# Designing a minibinder against a grass glutathione S-transferase

A methionine in a target loop is the landmark of this site. It lies between a glycine and an arginine, near a helix bearing both leucines and charged side chains. The target is a glutathione S-transferase from the grass family, Poaceae.

Target sequence: MAGGGDDELKLLGAWASPFVLRVKLALSFKGLSYENVEEDLSGSKSELLLESNPVHKKVPVLLHNGKPVCESQIIVQYIDEAFAGTGGPSLLPADPHQRAVARFWGAYIDDKLLASWLQSARAKTQEEKADALKQALAAAENLEAAFTEISEGKPFFGGDSVGYLDVTLGALVAWVHAAEKLNGMRIFDATRTPRLSAFVERFGALGAAKAVLPDVDGLVEYAKQRQADAAAAASDS

Starting binder: MNLDDYDLEEVELLLVAFVMDGPDDEDAELARKFRRYLAERYGDPEEAIRDILEDRGLVEEAIEAALEFVRRHR

Computed backbone of the complex, before any changes:
């Protein structure tokens, strides 16, 4: 679909980043065209990236007519506001209280679920890993309860259609599958988090999501390479 | 690691972490500690391992590999 008028959208990203994927999903559900710029974060960061996000020097960065917007959830909200009334439905609800609730759970996904889940993969001791897993599983259960309350029996956090929280969490779907292949664990399982387990399958099957989400086997290989690189670095010490 | 320093939920999560790491022969003594700990509390340690791992979201392939490892290092 069209991005409206003469709007130029350029996304500085990295293909495996769930934060970049969140922005790509928002653009896809809004039917917006953009130029994707793949950054090589393993080496020197590009001059464009350093100029566009000098404070954090991280992807994603959305350049809208050359003006940068940084931070994945901020970018998703910006897309929703700046392109309101284009081809796709609103991601955030109009009601101020519902918007606040959506932002709360959006922050919770990053601050509790993703942070602890990443720590479980990075932790060096069994005790640290077990503690991180405890936190990640507790966060998953809290998100299951939130899904139950907010969706009110409908397929998505957004109800009958994809909303802000569905995009925020759905960016993890390919990594949910990749992690299962890497270590045998489902962060959202049919027993404790049945609705989110079903959400993972439902969201991943959407055409707009399939257009963006990366190949799971590619993510598995990416993760194995990062693990090998970390092991090599530890040996050099 | 002394498993008696932890409550049951903590030991269950330590077991999950242990399996997710893909244990090798250097981990045999810890595997025996899990087996002994679970035998004392559940009776059948292999069934306990299966139930714990399944409840915490591990897939059947990972559970079977863990059980085979535990059997090998009795």

All structures here are models, and computation, not measurement, decides whether a change helps, hurts or makes no difference to binding.

The binder has 74 residues, and every residue numbered above 100 belongs to the target. Initially, binder helix 1 lies along the target helix spanning Q126 to L137, while binder loop residues 57–59 run beside G184, M185 and R186. Each design is made from, and compared with, the parent sequence, meaning the best so far. Substitutions carry forward only when a design becomes the new parent.

## Both sides of the interface

What do L14→N, R56→W and L58→N do together? The design is a far poorer predicted binder, with no reliable placement on the target. In the parent, L14 rests against Q126, E127 and A130, L58 covers M185, and R56 only grazes the surface. Replacing both leucines with polar amides probably costs nonpolar contact, though the tryptophan may contribute.

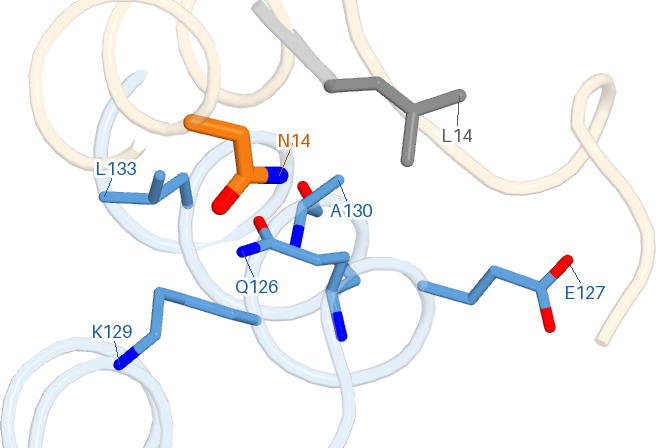
L14→N overlaid on the parent's pose near Q126, E127 and A130, with the old side chain gray, the new one orange and target residues blue. Only one of the repeated predictions is pictured each time, with dashes for its possible hydrogen bonds; only those that persist from model to model count as bonds in the text.

How does the binder fare with Y6→K, R56→Y and L58→M? This set is predicted to strengthen binding greatly and becomes the parent sequence. K6 forms a salt bridge with E127 where tyrosine made a hydrogen bond. Y56 settles against L137, and M58 touches G184 as well as M185. Binder L13 and V16 gain contact with L133, while A62 loosens from G184. Fuller coverage of nonpolar surface is a plausible explanation, but no single substitution can take the credit.

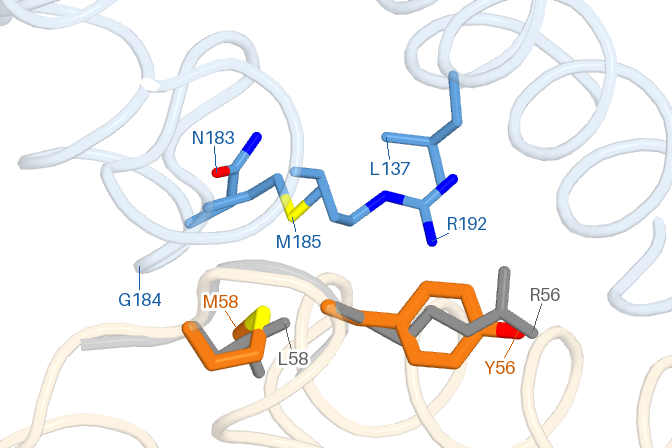
L58→M and R56→Y beside L137, G184 and M185.

## Helix 1 and the binder loop

What follows from L13→Q, A17→D and F18→I? They are predicted to be very harmful, and the complex becomes uncertain. L13 had lain against A130, L133 and K134, A17 against K129, and F18 had a backbone hydrogen bond to Q126. Glutamine and aspartate may suit this close-packed helix face poorly.

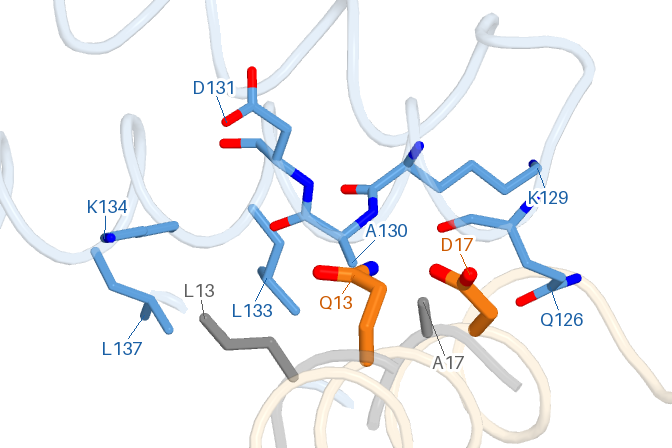
L13→Q and A17→D overlaid on the parent's pose near K129, A130, L133 and K134.

What about A17→Q, M20→H and G57→Q? A much weaker binder is expected, with no dependable binding arrangement. The parent's M20 reaches L133, N183 and M185, bridging the target's helix and loop, and G57 bonds backbone to backbone with R186. Histidine may bridge poorly, and glutamines may crowd the places held by small residues at 17 and 57.

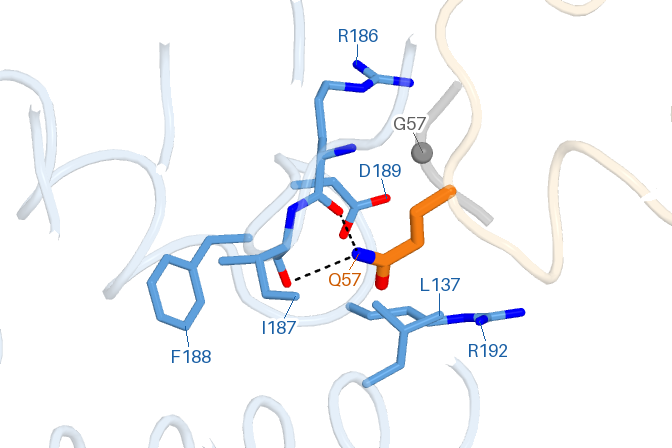
G57→Q near R186, I187 and D189.

How do E9→I and M20→F compare with the parent? The pair is predicted to weaken binding sharply, leaving the binder's position unresolved. Isoleucine cannot reproduce E9's salt bridge with K134. Phenylalanine is nonpolar, but its rigid ring may not fit between L133 and M185 as flexible methionine does.

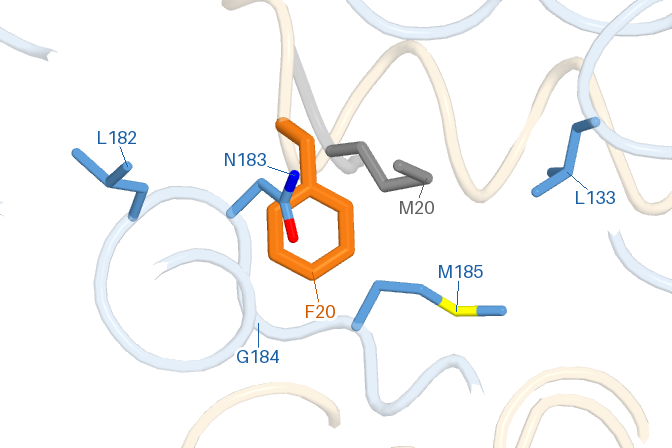
M20→F overlaid on the parent's pose near L133, N183 and M185.

Where do L13→H, F18→T and M20→I lead? They give a much poorer predicted binder that finds no settled orientation. Both L13 and M20 had covered L133, so a polar ring at one position and a shorter-reaching, branched side chain at the other could undo that packing. Threonine may also unsettle the helix near Q126.

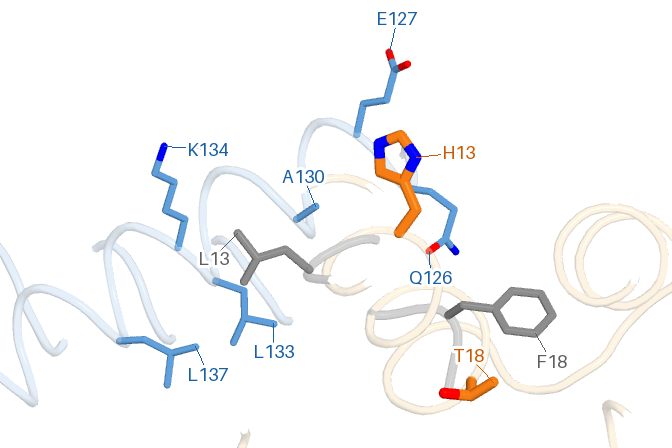
L13→H and F18→T overlaid on the parent's pose near Q126, L133 and K134.

What happens with G57→W and M58→T in the loop? Predicted binding falls steeply, and no convincing complex emerges. Tryptophan could distort the backbone that pairs with R186, while threonine offers less reach toward G184 and M185 than methionine.

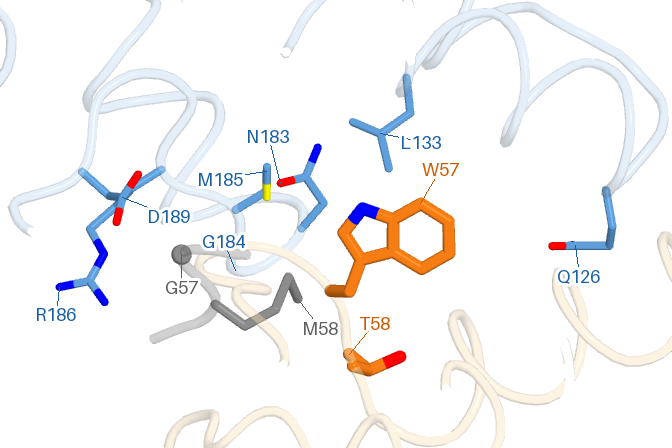
G57→W and M58→T overlaid on the parent's pose near G184, M185 and R186.

## The rim of the site

What is the effect of D21→V with A62→N? This design is expected to be a far weaker binder. V21 still touches K129 but lacks aspartate's salt bridge to it and hydrogen bond to Q126. Binder M1 and L14 also lose Q126, and F18 trades its backbone bond there for packing. N62 gains a hydrogen bond to the N183 backbone, and V16 and A17 add contacts, but these apparently cannot offset the losses around Q126.

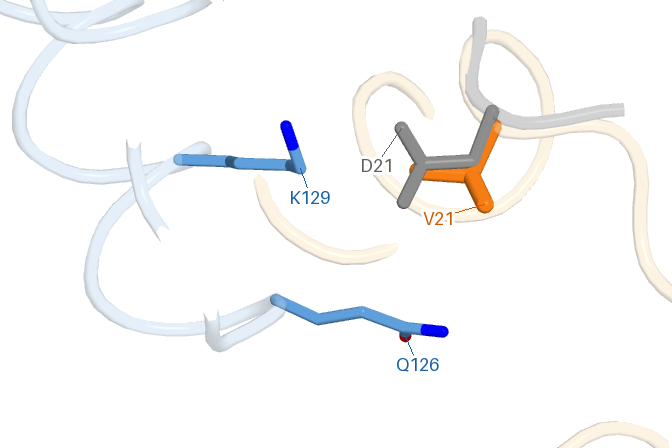
D21→V beside Q126 and K129.

## Helix 3 and the adjoining loop

How does the design respond to Y56→F, M58→N and V59→I? These are predicted to be highly harmful, and the modelled fit is unreliable. Y56 had touched L137, M58 had covered G184 and M185, and V59 had sat among E180, G184 and R186. Asparagine is the largest chemical departure and a likely suspect, though the subtler substitutions are not cleared.

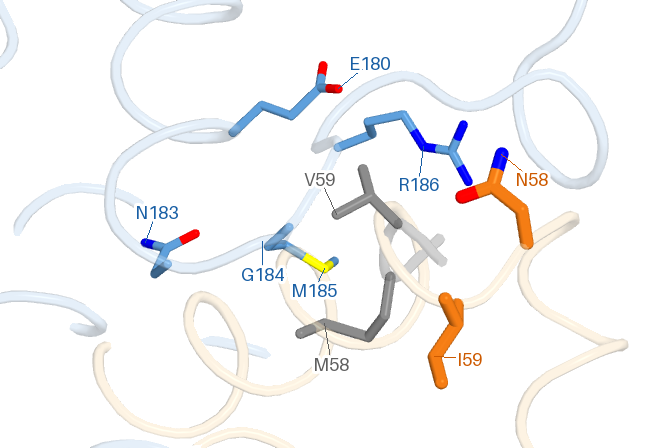
V59→I and M58→N overlaid on the parent's pose near E180, G184 and M185.

What comes of pairing Y56→E with M58→F? The result is a far poorer predicted binder without a well-defined position. Glutamate brings charge to where tyrosine met nonpolar L137, and phenylalanine may be too bulky beside G184 and M185.

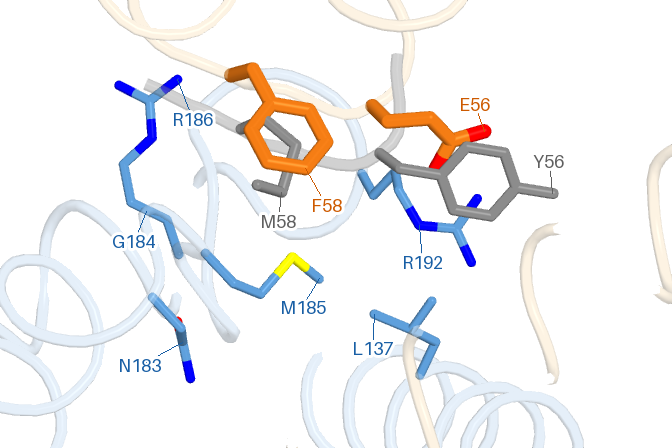
M58→F and Y56→E overlaid on the parent's pose near L137, G184 and M185.

## Around Q126 and L137

What do D21→S and D55→R bring? They are predicted to be helpful, and this design becomes the parent sequence. S21 keeps the hydrogen bond to Q126 while giving up the salt bridge and packing with K129. R55, like the aspartate before it, only brushes R192, and binder A17 gains contact with A130. The contacts do not clearly explain the gain, but they suggest that the K129 salt bridge is dispensable.

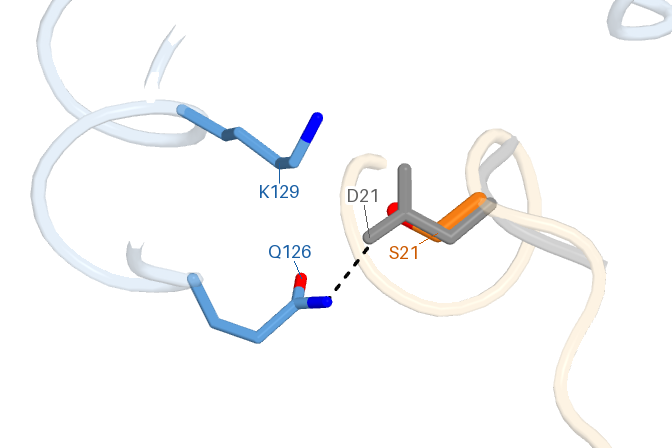
D21→S beside Q126 and K129.

How do F18→R, M20→S and Y56→F perform? Much weaker binding is expected, and the models give no trustworthy complex. Serine is probably too short to replace M20 across L133, N183 and M185. The substitutions beside Q126 and L137 may add to the damage.

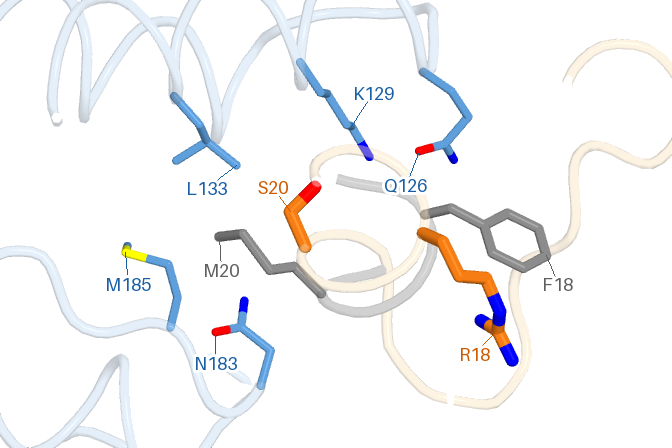
M20→S and F18→R near Q126, L133 and M185.

What if F18→N accompanies M58→N? The combination is predicted to weaken binding severely, with the binder's placement left in doubt. Asparagine favors helices less than phenylalanine and could disturb the backbone bond from position 18 to Q126. At 58, it offers M185 little nonpolar surface.

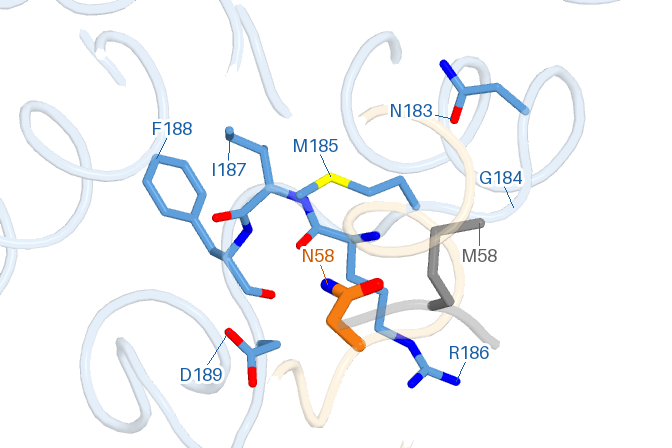
M58→N overlaid on the parent's pose near G184, M185 and R186.

What changes with L14→Q, R55→I and Y56→I? This is a much poorer predicted binder, again lacking a clear docking arrangement. Glutamine may not reproduce leucine's fit against Q126, E127 and A130, and isoleucine may cover L137 less well than tyrosine. R55 had little contact to lose.

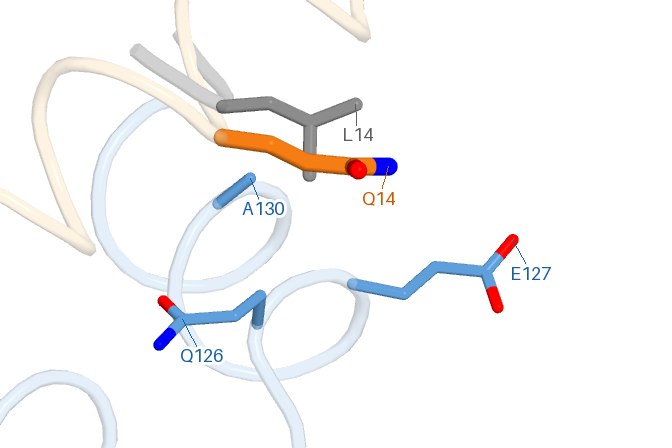
L14→Q beside Q126, E127 and A130.

## Position 59 and the first half of the binder

What do D7→T and V59→T do? They are predicted to be harmless but bring no clear gain, so the parent stays. Position 7 has no lasting target contact either way. Threonine, similar in shape to valine, keeps the packing with E180, G184 and R186 and the backbone bond to G184. M58 adds a backbone bond to R186.

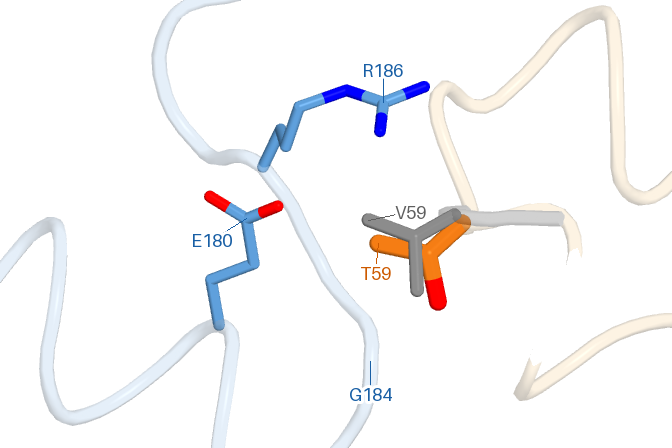
V59→T beside E180, G184 and R186.

How does the trio E9→L, A17→V and R55→F fare? It is expected to be a weaker binder. L9 merely skims K134, without the salt bridge. V17 adds contact with Q126 and F55 leans on R192, but binder F18 and S21 lose their hydrogen bonds to Q126, and M20 leaves L133. The larger valine may push helix 1 out of position.

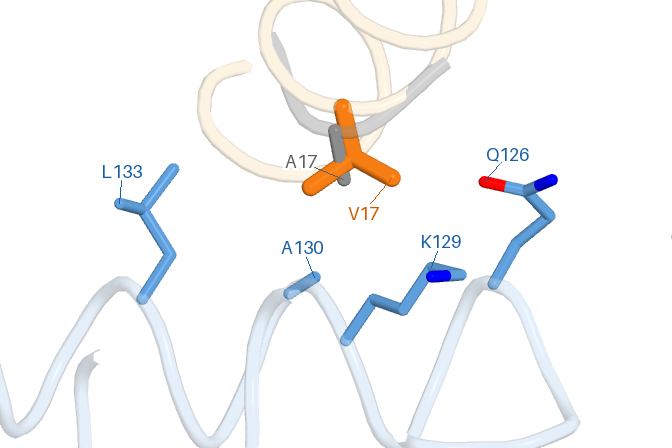
A17→V near Q126, K129, A130 and L133.

What results from L8→P with V59→T? Predicted binding is about unchanged, and the parent is retained. Neither leucine nor proline at 8 steadily touches the target. T59 holds on to E180 and G184, including the backbone bond, but no longer rests against R186. The salt bridge from binder E9 to K134 also disappears, suggesting that it is not essential.

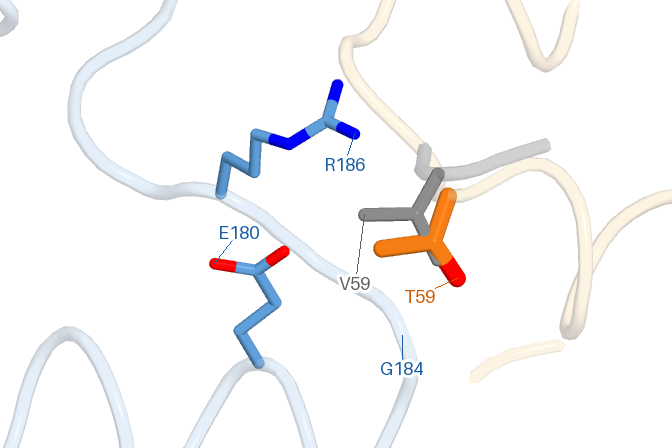
V59→T near E180, G184 and R186.

## What the target asks of a binder

The best design carries Y6→K, D21→S, D55→R, R56→Y and L58→M. It is a far better predicted binder than the starting sequence, with a confidently modelled interface.

Final binder: MNLDDKDLEEVELLLVAFVMSGPDDEDAELARKFRRYLAERYGDPEEAIRDILERYGMVEEAIEAALEFVRRHR

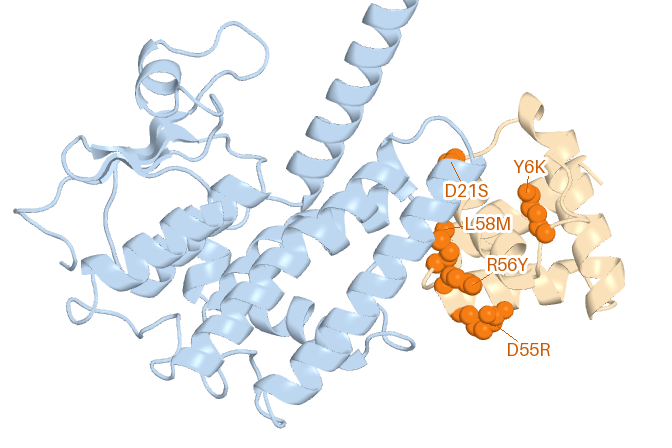
The final complex, with the target pale blue, the binder pale orange and side chains that differ from the start as orange spheres.

Because substitutions came in groups, preferences at individual positions remain inferences. On binder helix 1, the predictions favor leucines at 13 and 14 against the target helix, V16 on L133, a small alanine at 17, and a flexible methionine at 20 spanning L133 and M185. They favor keeping F18 and a small hydrogen-bonding residue such as serine at 21, both engaging Q126. Salt bridges look less important: K6's is not among the final contacts, and E9's can lapse.

Along the target loop, the predictions favor glycine at binder position 57, methionine at 58, and valine or threonine at 59, preserving the backbone bonds to R186 and G184. Tyrosine at 56 suits L137. They disfavor designs that put polar side chains at 13, 14, 20 or 58, add bulk at 17 or 57, place rigid rings at 20 or 58, or give up the hydrogen bonds to Q126.